Client: The target is a bacterial 3-keto-disaccharide hydrolase domain-containing protein: MVLTQLVPMKIPSLLALLATATFAFAADHPDTTGFKDLFTADLSNTVAPGGWGFADGVLVAKDHDTLWTKDSYGDFVLDLEFKVAKESNSGIFLRSGDIKNVLAALEIQVHESTDGSKYGMVSAIYDAMPPSKNASKPVGEWNHITITCKGPQVTVLLNGEEVINANLDNWPEAGKNPDGTPNKFKKALKDYARTGPIGLQGLHGKAQAPVWYRNLKIKAL

My starting design is a 64-residue minibinder: MNFKELDEIFMEKYEKIKKKFKKGGPKKNPEVRKKFRKEMKKLVERYIKDLKEIEKEEKKKKKR

How does it sit?

Consultant: Every structure and binding effect here is a computed estimate, untested by experiment. The binder's first helix lies against target W212, A209 and P210. Its second runs from target Q208 and H64, past K62 and V60, to A55 and D56. This design is our current lead.

Client: Is it fair to say D7T outperforms it?

Consultant: No, it is predicted to underperform. Binder D7, in the first helix, forms a salt bridge with target K83. Threonine touches target W212 instead, and binder R37 loses its bonds to target D63 and H64. The lost polar links probably outweigh the new contacts.

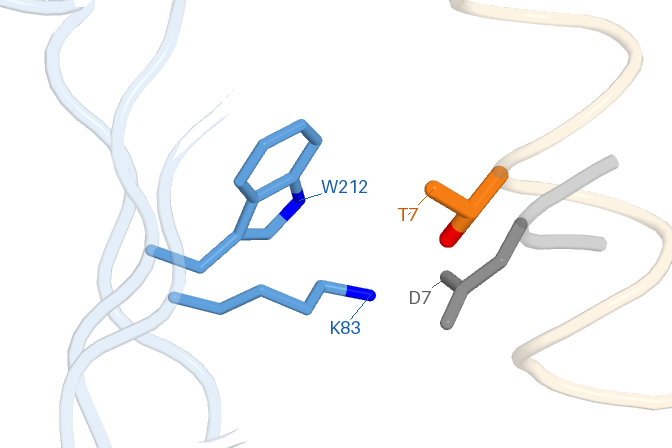
D7T near target K83 and W212, with the old side chain gray, the new one orange and target residues blue. Only one of the repeated predictions is pictured each time, with dashes for its possible hydrogen bonds; a bond that most other predictions lack is treated as absent in the text.

Client: How does predicted affinity change with K28R+M40P+L51M?

Consultant: It falls sharply, and no reliable binding arrangement emerges. Binder loop residue K28 only grazes target K206, but in the second helix M40 meets target L203 and P210, and L51 meets A55, D56 and V58. Helix-breaking proline is a plausible culprit, though the mutations aren't separated.

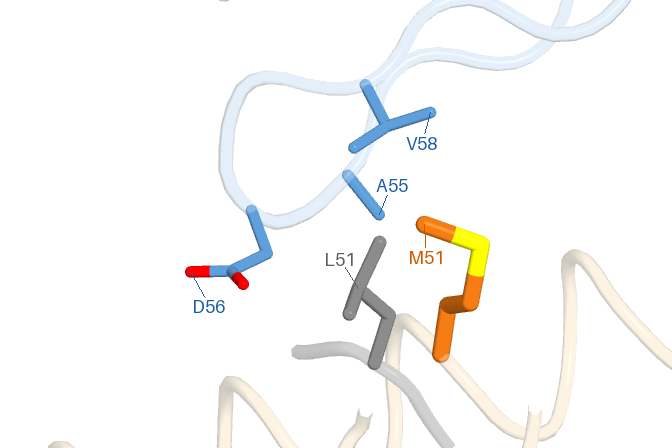
L51M with target A55, D56 and V58.

Client: Would swapping in R37K be an upgrade?

Consultant: No, a predicted downgrade. Binder R37, in the second helix, pairs with target D63 and hydrogen-bonds to H64 and Q208. Lysine keeps the charge but makes no lasting contact, suggesting that arginine's broad, multi-donor tip matters.

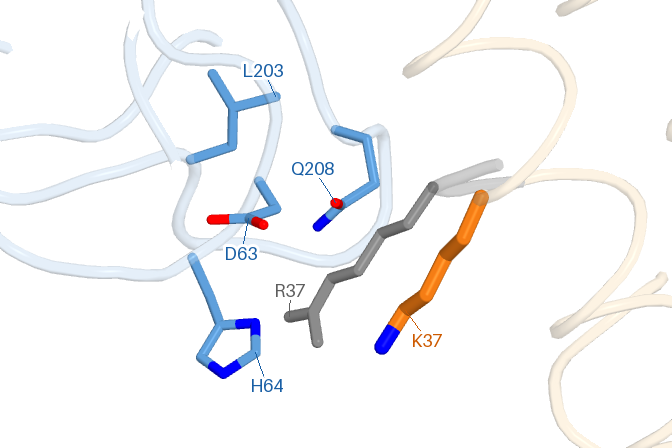
R37K with target D63, H64, L203 and Q208.

Client: Would V44W bind weaker or stronger?

Consultant: Much weaker in the prediction, with no dependable placement. Binder V44, midway along the second helix, nestles against target V60 and K62. Tryptophan's double ring is probably too large there.

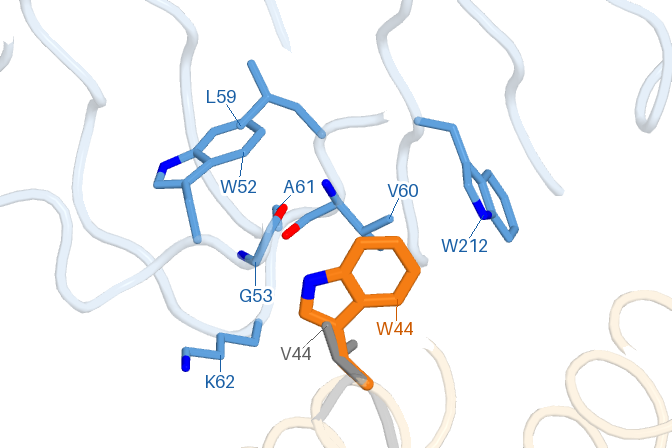
V44W overlaid on the earlier design's pose, with target W52, G53, L59, V60, A61, K62 and W212.

Client: Up, down or flat after F10K+Y47F+E55K?

Consultant: Predicted binding goes down, and the binder sits differently. Binder F10 and Y47 originally flank target W212. Now K10 hydrogen-bonds to the target's K86 backbone, F47 meets target A85 and P210, and K55 has no steady partner where E55 touched target D56. Losing the aromatic cover on W212 may matter, but no single mutation can be blamed.

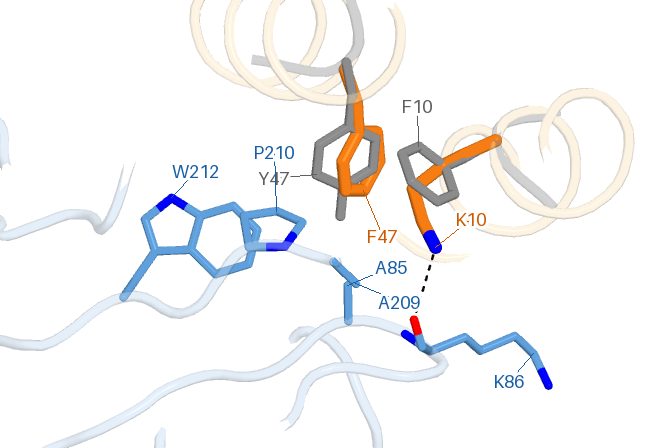
Y47F and F10K, with the old binder overlaid on the new pose, near target A85, K86, A209, P210 and W212.

Client: Does F36R beat the current lead?

Consultant: No, it is expected to bind less well. Binder F36, in the second helix, rests against target Q208. Arginine reaches target A207 instead and hydrogen-bonds to its backbone. That exposed bond apparently doesn't repay the loss of the ring.

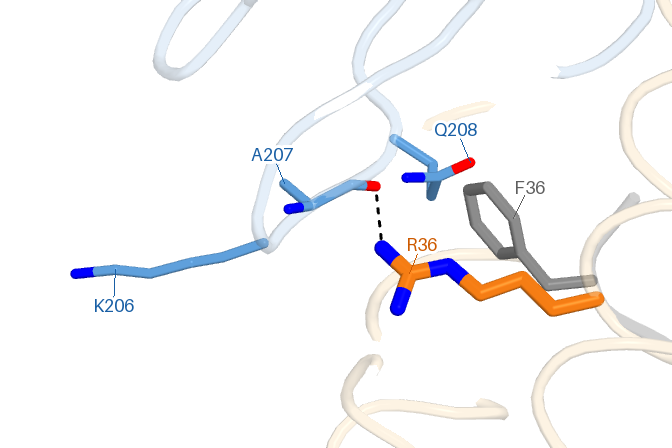
F36R with target K206, A207 and Q208.

Client: What does L51E do to predicted affinity?

Consultant: It drops steeply, leaving no credible docked structure. Binder L51 covers nonpolar target A55 and V58, beside acidic D56. Glutamate would plausibly bury a charge there while also repelling the aspartate.

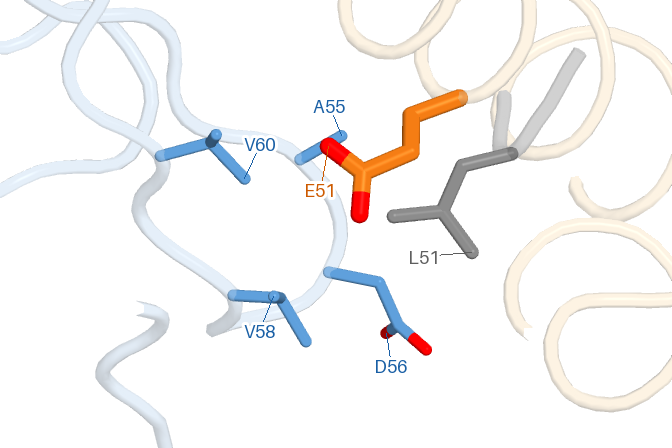
L51E with target A55, D56, V58 and V60.

Client: Suppose I use E55D. Is that an upgrade?

Consultant: More of a wash, by the prediction. Binder E55, late in the second helix, touches target D56 despite their like charges. Aspartate is shorter but keeps both the contact and the charge mismatch.

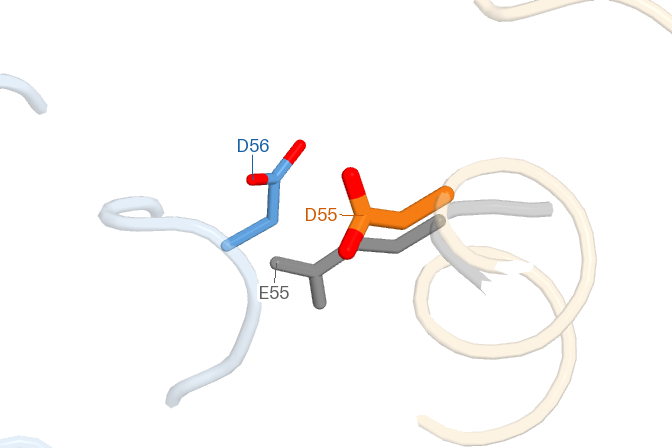
E55D beside target D56.

Client: Is K27N+F36T+L51M weaker or stronger?

Consultant: Far weaker, as modeled. In the binder's loop, N27 still touches target K206, but T36 gives up the contact with target Q208, and M51 keeps only A55 of leucine's target partners. Binder R37 also loses target D63 and H64. The interface seems to loosen in several places, so I can't single out one mutation.

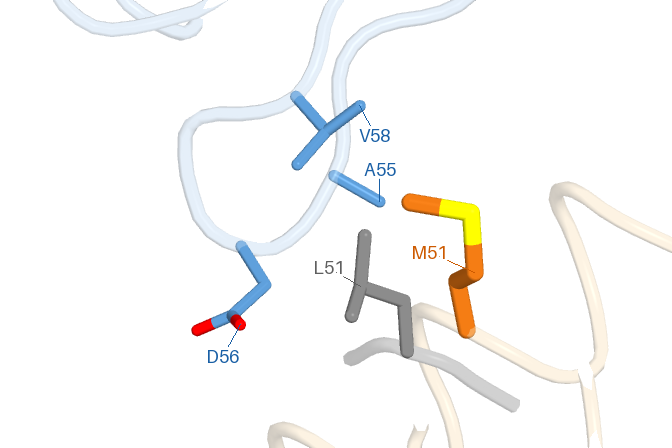
L51M beside target A55, D56 and V58.

Client: Which way does binding move with Y14K?

Consultant: The prediction is sharply down, with no trustworthy fit. Binder Y14, in the first helix, lays its ring against target A209 and P210. A flexible, charged lysine is probably a poor cover for that nonpolar patch.

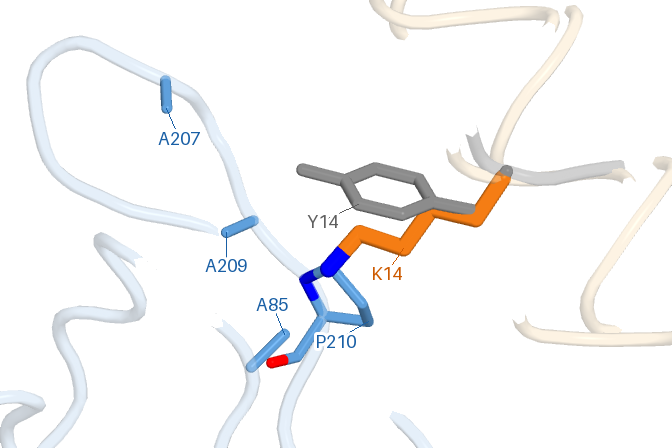
Y14K overlaid on the earlier design's pose, with target A85, A207, A209 and P210.

Client: Does R37Y+K41Y+V44E outperform the current lead?

Consultant: No, it is predicted to do far worse and finds no convincing position. It removes both binder salt bridges to target D63, from R37 and K41, and puts a charge where V44 meets target V60. Any of these could contribute.

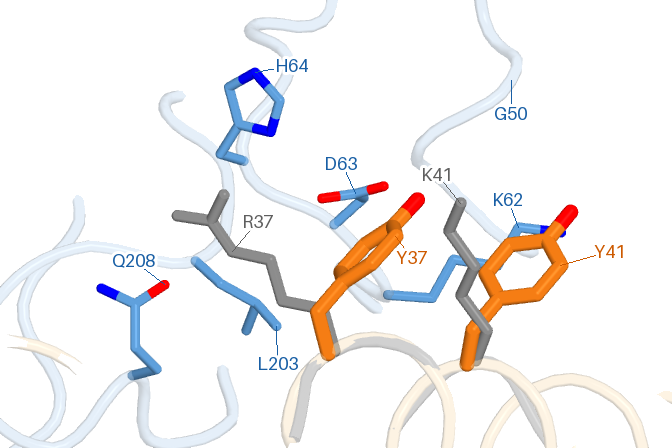
R37Y and K41Y overlaid on the earlier design's pose, with target G50, K62, D63, H64, L203 and Q208.

Client: Describe the effect of F3H+M11V+R33Y.

Consultant: Predicted affinity rises, making this the current lead. Binder F3 and R33, early in their respective helices, only brush target D56 and Q208. Now H3 hydrogen-bonds to target D56 and touches V58, while Y33 leans on target K206 and hydrogen-bonds to Q208 and the G205 backbone. V11 preserves methionine's contact with target W212.

Elsewhere, binder Y14 gains a hydrogen bond to the target's A207 backbone and K18 pairs with target E87, though R37 loses its bridge to target D63. Better anchoring at both ends may explain the gain, but the credit is shared.

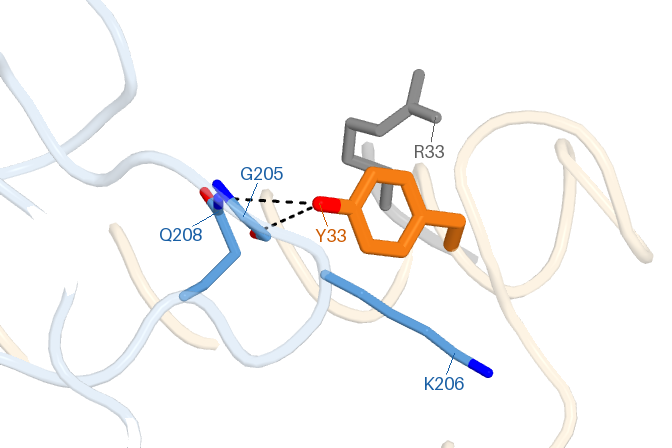
R33Y with target G205, K206 and Q208.

Client: Would adding K52M be an upgrade?

Consultant: The predicted difference is negligible, so we leave it out. At binder position 52, in the second helix, both side chains touch target A55. Lysine's hydrocarbon stem presumably serves as well as methionine.

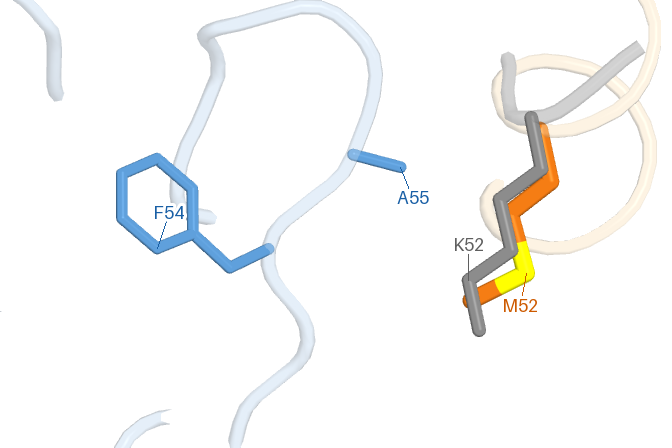
K52M with target F54 and A55.

Client: Would V44F bind weaker or stronger?

Consultant: Probably neither; the estimates are roughly equal, and the current lead stays. In that lead, binder V44 touches target K62, and phenylalanine adds A61, L203 and P210. However, binder Y33 loses its bond to target G205, and L51 leaves target A55 and D56. Unlike tryptophan, the single ring seems to fit, with gains and losses canceling.

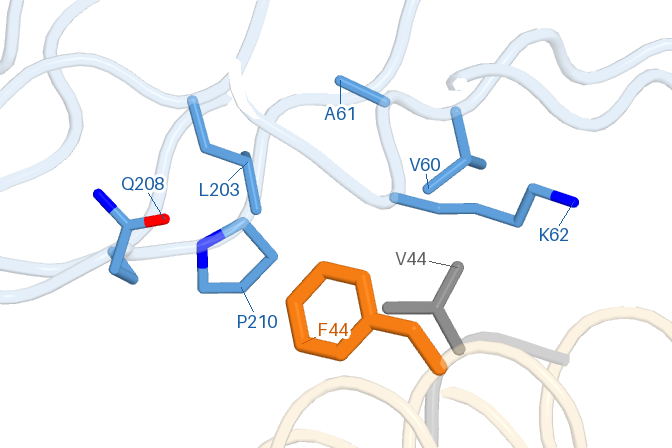
V44F with target V60, A61, K62, L203, Q208 and P210.

Client: Up, down or flat for Y14E?

Consultant: Far down, in the model. Binder Y14 now spans target Q208, A209 and P210 and bonds to the A207 backbone. Glutamate retains only P210, and binder Y33 loses target G205 and K206. Since both charges fare badly here, the missing ring is the likely cause.

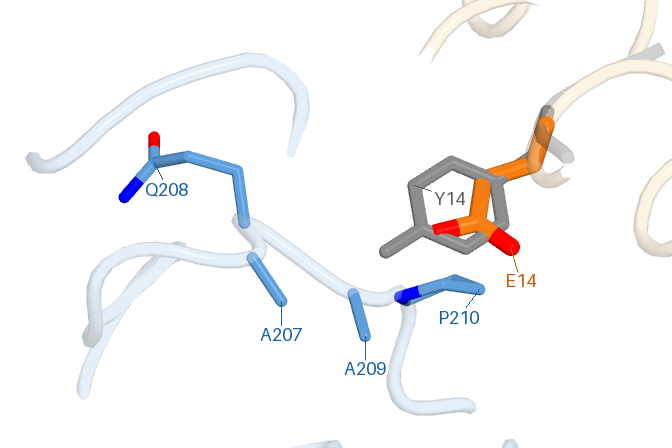
Y14E with target A207, Q208, A209 and P210.

Client: Does E58R outperform the current lead?

Consultant: Yes, it is predicted to, and it becomes the current lead. Binder E58, near the end of the second helix, sits close to target D56, acid against acid. Arginine turns that likely repulsion into a salt bridge, which seems to outweigh a few contacts lost nearby.

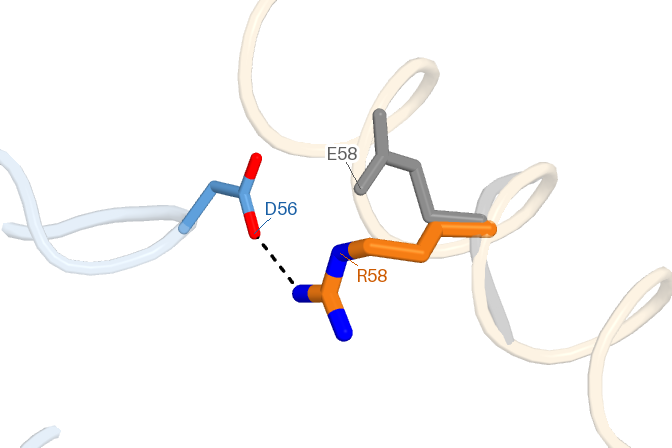
E58R beside target D56.

Client: Which design is best overall?

Consultant: The one carrying F3H+M11V+R33Y+E58R, with a confidently modeled interface and far better predicted binding than the start: MNHKELDEIFVEKYEKIKKKFKKGGPKKNPEVYKKFRKEMKKLVERYIKDLKEIEKERKKKKKR

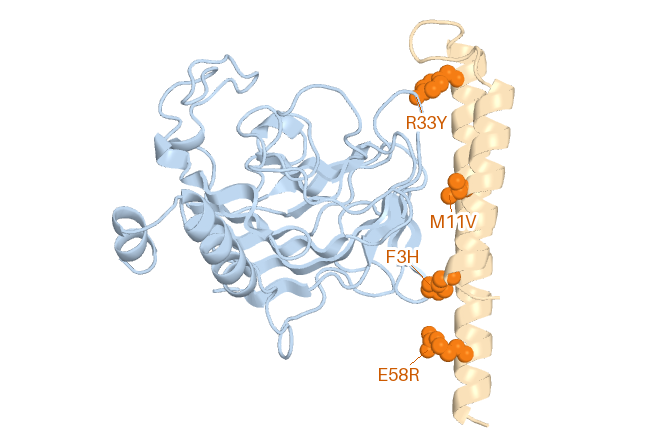
The final complex, with the target pale blue, the binder pale orange and side chains that differ from the start as orange spheres.

Client: So what does this target want from a binder?

Consultant: The predictions favor aromatic rings along the target's G205–P210 loop, particularly binder Y14 and F36, with Y33 joining them. Binder F10, V11 and Y47 surround target W212, though their separate contributions are unresolved. Target A55, V58 and V60 suit nonpolar partners, with leucine at binder 51 and valine or phenylalanine at 44.

Around that core, the models favor matched polar groups: binder D7 for target K83, R37 for H64, and R58 for D56, which binder H3 also engages. Binder K18 and K41 pair with target E87 and D63. Binder 52 tolerates methionine, and 55 either acid.

They argue against charges at binder 14 and 36, glutamate at 51, an acid at 58, tryptophan at 44, lysine at 37 and, more tentatively, proline inside the second helix.